# Substitutions in a minibinder against Digenea myoglobin 1

The target is myoglobin 1 from Digenea.

Target sequence: MAPLTQAEVDGVVSELNPFLASDAKKVELGLGAYKALLTAKPEYIQLFSKLHGLTIDNVFQSEGIKYYARTLVEDLVKMLTAAAKDDELQKVLVHSGHQHTTRKVTKQQFLSGEPIFIDFFNKTLSKPENKAAMEKFLKHAFPVIANNI

Starting binder sequence: MTEKQKKQSETIVGIMKKYLKISDAQEQTTRTALEKGAAEGQSAFLVALWKAQDDGIDLAEELLPEAKAAGDTAAIARIEKGQDALHDFVKSL

Predicted complex (target, then binder):
Amino acid sequence: MAPLTQAEVDGVVSELNPFLASDAKKVELGLGAYKALLTAKPEYIQLFSKLHGLTIDNVFQSEGIKYYARTLVEDLVKMLTAAAKDDELQKVLVHSGHQHTTRKVTKQQFLSGEPIFIDFFNKTLSKPENKAAMEKFLKHAFPVIANNI
Amino acid sequence: MTEKQKKQSETIVGIMKKYLKISDAQEQTTRTALEKGAAEGQSAFLVALWKAQDDGIDLAEELLPEAKAAGDTAAIARIEKGQDALHDFVKSL
């Protein structure tokens, strides 16, 4: 069964739309998410090949983190727009899992991000129904991605 | 392109050709994107290299399950070497 209804998808995406208006806005949102992740897990910087040689003190000004921030948001929106369509969502999540395999990220490292991203989006979204929908979505997506790492 | 940019372009295209066996069309698409990035400046060129590396990793991800299902151990080893080379290449930038 799909984790979200189409109404839930539409609601979450509508609240995210301001962040989707430009590459700069996508970077703004994605940097927030990566700040949450890498502040909690600074040792994870080394898992990102485009951040090679960077530290917690300089990573957030790098071109590499901006690239990852933008692509994170683009991937998130792709997953969300499929979240009411079980077969389409499954394909997107399995593909994401395979991408992490090729980057040598372990299932446990990946799963440690679930509560961090749930908290970040809870603080970032304003409407209670959209916070709930995003949490429900992330609780579905993280295990599926991890099972395909 | 500068000489450094040319060498970086040949390196990533070479990895993709040798280990992932990209088609002539895929090679040309990659080279065109790298040339465009270089014309726009060093920052755009770096982004184009990262995009090419992501495309190579995505291709390796598509190829590995087929090689594993076929029991083709030579292809598995070749593709995995390609993944390692792409990661090492990005680290060298």

All structures and binding outcomes here are predictions drawn from modelled interfaces, not measurements.

## 1. K51L

For K51L, the predicted call is far worse than the start, which remains the working design. Binder K51, on helix 3, only grazes target Y67, yet with leucine the binder has no reliable placement. That slight contact does not explain so large a drop.

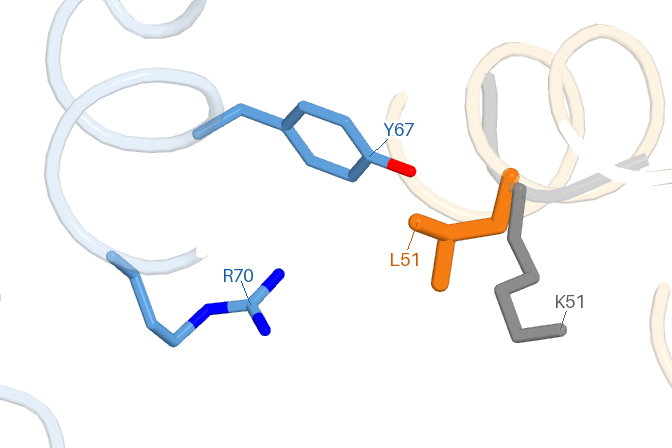
K51L overlaid on the earlier pose, with the old side chain gray, the new one orange, and target Y67 and R70 blue. In every panel, a dashed line is a polar contact in that particular model; the description keeps to bonds found in a majority of the models.

## 2. W50L

In a word, the prediction for W50L is worse, and by a wide margin. Binder W50, on helix 3, lies against target K50, E63, G64 and Y67, whereas the variant has no dependable pose. Leucine probably cannot span the surface that the broad indole ring covers.

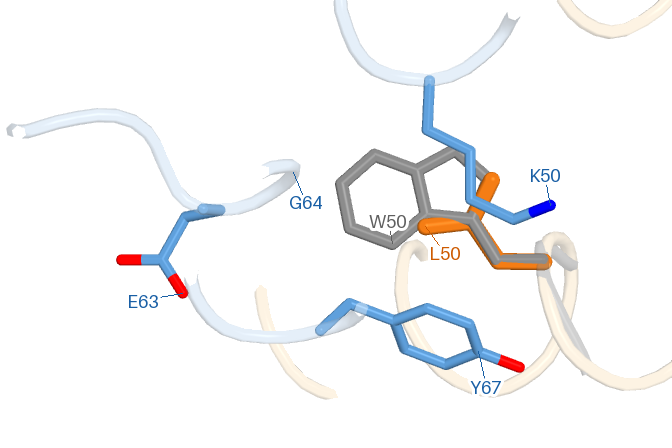
W50L overlaid on the earlier pose, with target K50, E63, G64 and Y67.

## 3. K91Q

When it comes to K91Q, modelled binding gets much worse. Binder K91, on helix 4, rests against target loop residue H52, and glutamine leaves the binding mode uncertain. The reach or positive charge of lysine may matter here, though this round cannot separate the two.

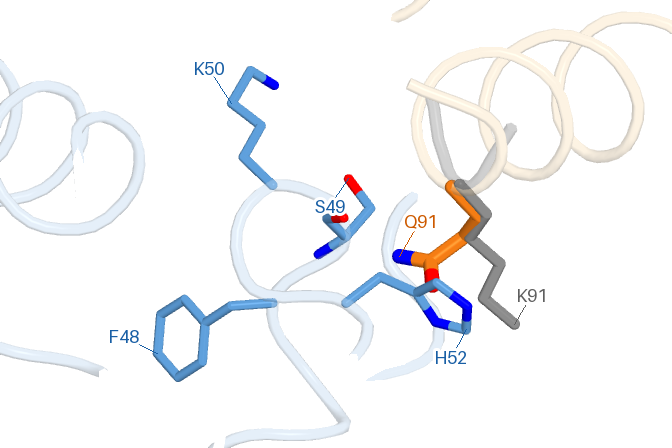
K91Q overlaid on the earlier pose, near target F48, S49, K50 and H52.

## 4. K51H

Benchmarked against the working design, K51H ranks far lower for predicted binding. The marginal contact with target Y67 gives way to an unresolved complex. As with leucine, the contacts offer no explanation, although lysine might contribute through its charge.

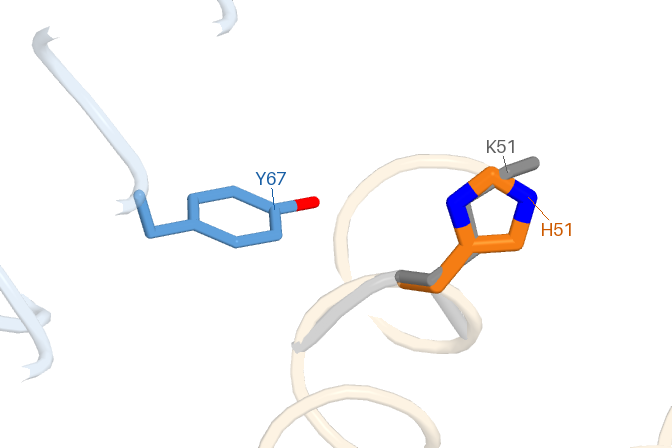
K51H overlaid on the earlier pose, beside target Y67.

## 5. H87I

H87I sharply weakens predicted affinity for the target. Binder H87, on helix 4, hydrogen-bonds to the backbone of target T102 and leans on target R103. The variant cannot be placed with confidence, plausibly because the isoleucine side chain has no way to form that bond.

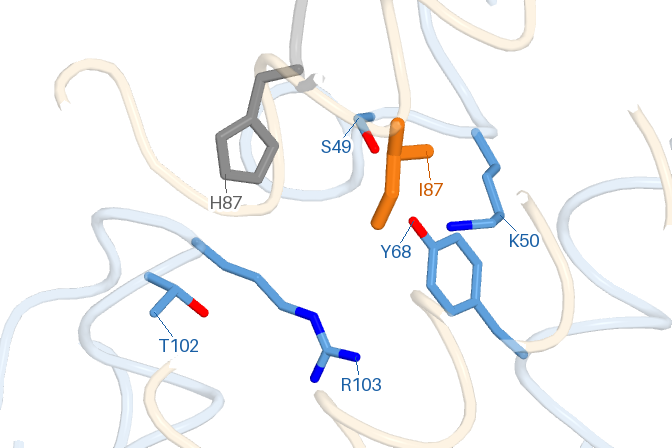
H87I overlaid on the earlier pose, among target S49, K50, Y68, T102 and R103.

## 6. D54T

The computed call on D54T is far worse. Binder D54, on helix 3, forms a salt bridge with target K50 and both touches and hydrogen-bonds to target Y67. Threonine yields no trustworthy pose, suggesting that a neutral, branched side chain cannot replace a well-placed carboxylate.

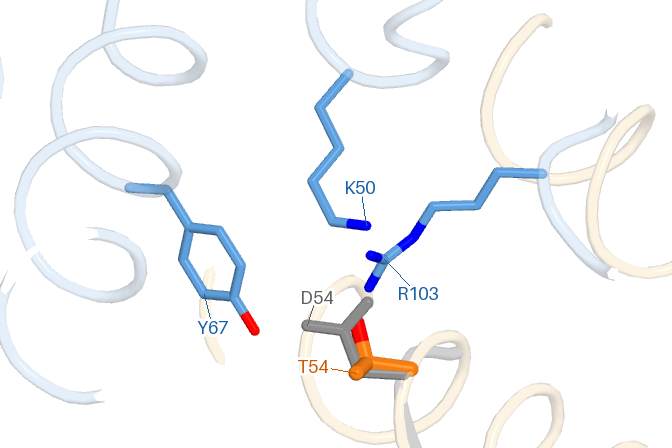
D54T overlaid on the earlier pose, with target K50, Y67 and R103.

## 7. D84W

Summed up in a word, the prediction for D84W is worse. Binder D84, on helix 4, has no persistent target contact, and the variant's placement is uncertain, so contacts do not account for the result. An acid may suit the nearby basic target residues R103 and K104 better than a bulky ring does.

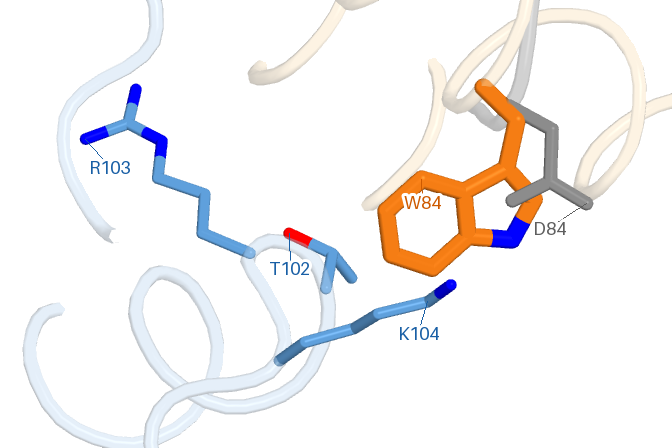
D84W with target T102, R103 and K104.

## 8. W50F

With W50F, predicted binding gets much worse. Phenylalanine keeps an aromatic ring where tryptophan meets target K50, E63, G64 and Y67, but no convincing complex emerges. Taken with W50L, this suggests that the site needs the size and shape of the indole, beyond hydrophobic or aromatic character alone.

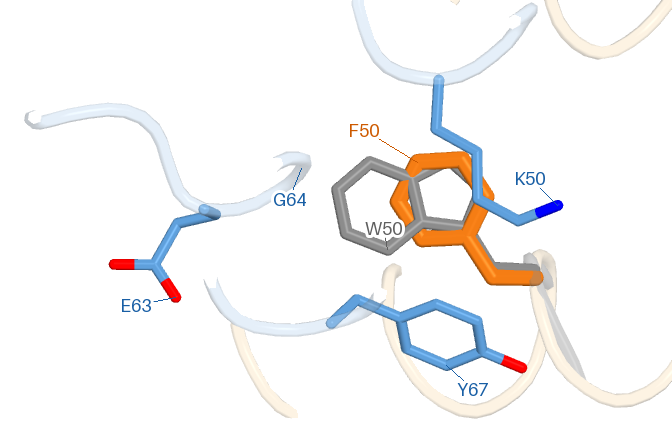
W50F overlaid on the earlier pose, against target K50, E63, G64 and Y67.

## 9. D54M

Compared with the working design, D54M ranks far lower for modelled binding. Methionine is flexible and could offer nonpolar contact, but it cannot reproduce the salt bridge to target K50 and is a poor hydrogen-bond partner for target Y67. Those deficits probably underlie its poorly defined pose.

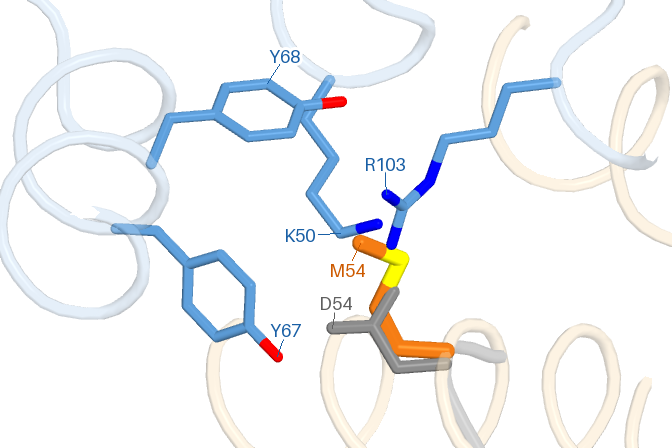
D54M overlaid on the earlier pose, with target K50, Y67, Y68 and R103.

## 10. S43T

S43T weakens expected affinity for the target. Binder S43, on helix 3, just brushes target E63, and the variant has no reliable pose. Threonine keeps the hydroxyl but adds a branch that helices tend to disfavor, a possible cost on which the contacts shed no light.

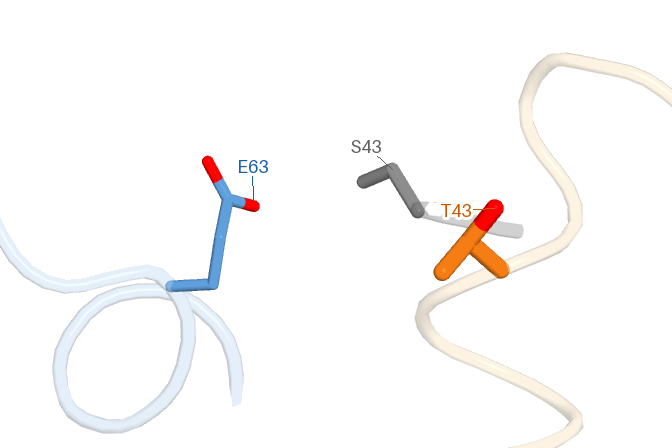
S43T overlaid on the earlier pose, beside target E63.

## 11. V90Y

For V90Y, the predicted call is far worse. Binder V90, on helix 4, nestles against target loop residues S49 and K50, while the tyrosine variant cannot be confidently positioned. The large phenol ring likely crowds a space that fits valine.

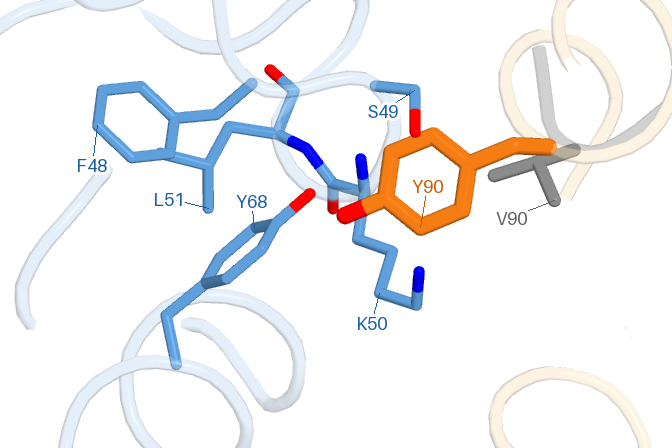
V90Y overlaid on the earlier pose, near target F48, S49, K50, L51 and Y68.

## 12. D54N

In short, D54N is predicted to be much worse. Asparagine nearly matches aspartate in shape and could in principle still hydrogen-bond to target Y67, but it has no charge to pair with target K50. The binding mode becomes uncertain, which points to negative charge as one requirement here. The start is still the working design.

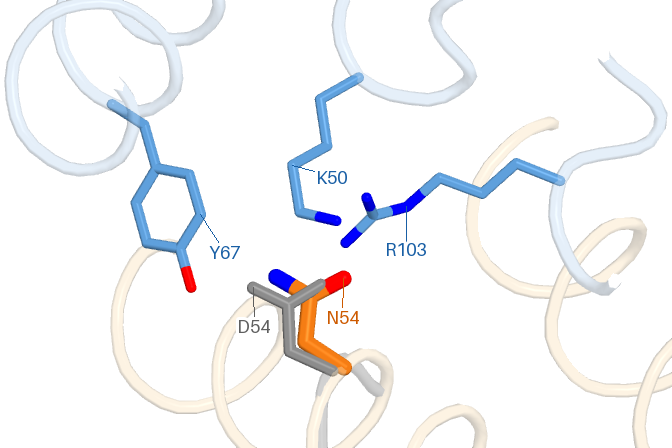
D54N overlaid on the earlier pose, with target K50, Y67 and R103.

## 13. Q83V

When it comes to Q83V, modelled binding gets much better. Glutamine and valine at this helix 4 position both sit against target T102. Elsewhere, binder Q53 and H87 gain hydrogen bonds to target S49, and binder K91 also comes into contact with it.

A compact nonpolar side chain may suit the methyl group of target T102 and let the binder settle more closely against the S49 loop. The Q83V variant becomes the working design.

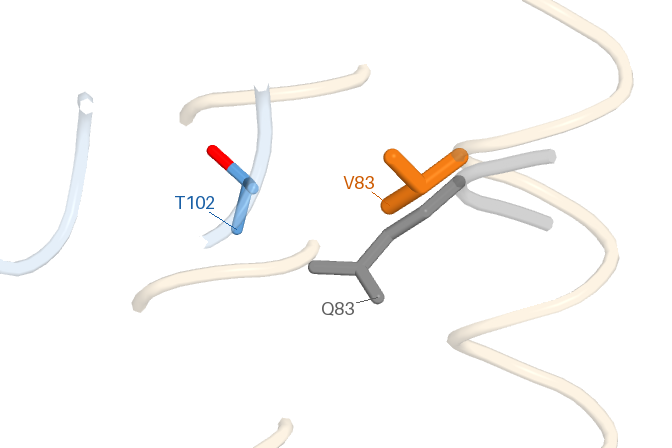
Q83V beside target T102.

## 14. V90L

Benchmarked against the working design, which now carries Q83V, V90L ranks far lower for predicted binding. Leucine keeps valine's contact with target S49 but loses target K50. Binder Q53 also loses its hydrogen bonds to both, and binder E61 parts from target Q99. As with tyrosine, extra bulk seems to disturb the fit, and V90 is retained.

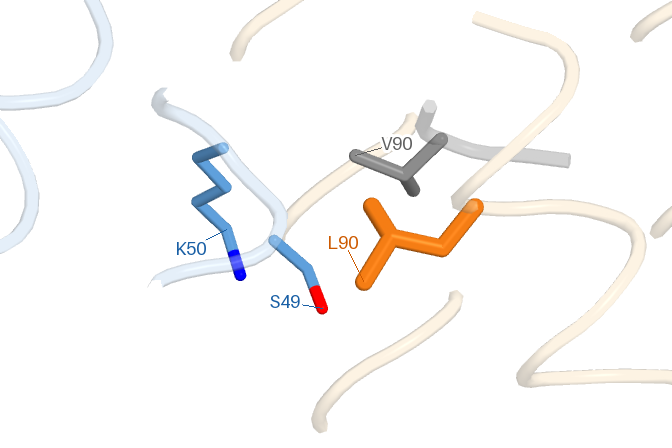
V90L with target S49 and K50.

## 15. D54E

D54E greatly weakens predicted affinity. In the working design, binder D54 forms salt bridges with both target K50 and R103. Glutamate preserves the K50 bridge and the hydrogen bond and packing with target Y67, but the R103 bridge disappears, as do the hydrogen bonds from binder Q53 to target S49 and K50.

Since the charge is unchanged, the extra methylene probably shifts the neighboring polar network out of alignment. The substitution is not carried forward.

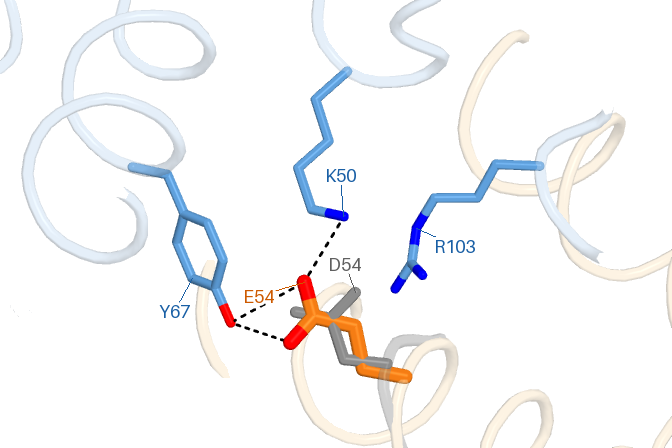
D54E with target K50, Y67 and R103.

## 16. E61A

The computed call on E61A is far better. Binder E61, on helix 3, lies against target H98, Q99 and T102 and hydrogen-bonds to T102, whereas alanine touches only H98 and Q99. Binder D58 gains a hydrogen bond to target H95, binder P65 meets target H98, and binder H87 adds packing against target S49.

Removing a long, charged side chain may let helix 3 approach the target helix more closely. The gain comes despite losing the bridge from binder D54 to target R103, so that bridge appears dispensable. E61A joins the working design.

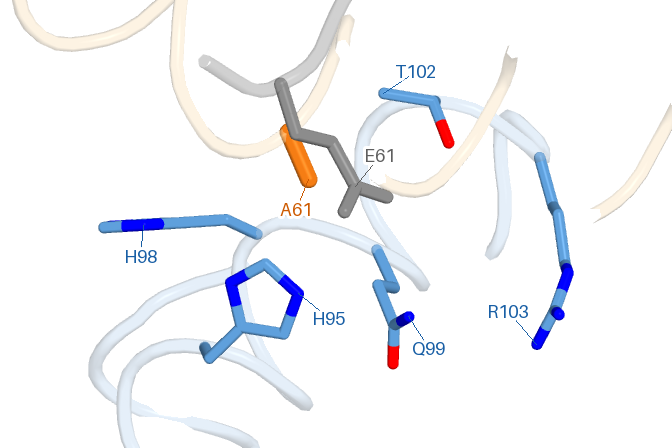
E61A with target H95, H98, Q99, T102 and R103.

## Final design and target preferences

The best design overall is Q83V/E61A, which has a confidently modelled interface and ranks far above the start for predicted binding.

Final binder sequence: MTEKQKKQSETIVGIMKKYLKISDAQEQTTRTALEKGAAEGQSAFLVALWKAQDDGIDLAAELLPEAKAAGDTAAIARIEKGVDALHDFVKSL

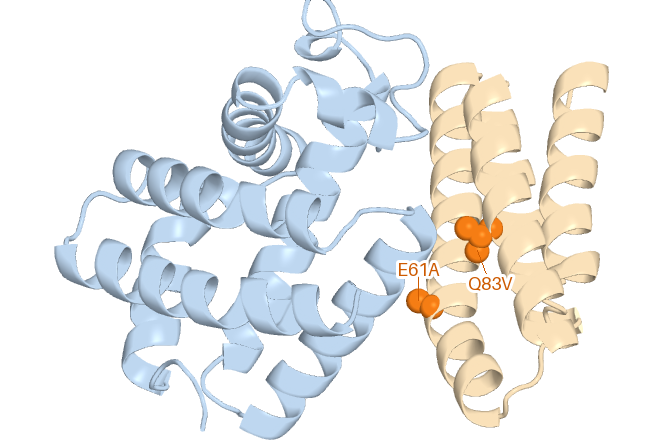
The final complex, with the target pale blue, the binder pale orange and the Q83V/E61A side chains as orange spheres.

On binder helix 3, the predictions favor tryptophan at position 50, covering target K50, E63, G64 and Y67, and aspartate at 54, where both charge and short reach seem necessary. Binder V47 rests on target Y67 and binder P65 on target H98. Hydrogen bonds run from binder Q53 to target S49 and K50, and from binder D58 to target H95 and Q99. These supporting positions are not varied, so their preferences remain open.

On helix 4, the predictions favor a hydrogen-bonding histidine at 87 between target S49 and T102, a compact valine at 90 against target S49 and K50, and lysine at 91 beside target S49 and H52. Aspartate is preferred to tryptophan at 84 and forms a salt bridge with target K104 in the final model. Facing the target helix from H98 to T102, small nonpolar residues, alanine at binder position 61 and valine at 83, outrank the longer polar originals.

The predictions argue against shrinking binder W50, neutralizing or lengthening D54, enlarging V90, or removing the polar ring of H87. They also favor keeping binder K51 and S43 despite their sparse contacts. Even conservative substitutions such as W50F, D54E and V90L carry large predicted costs, so a side chain here appears to need the appropriate size as well as the appropriate chemistry.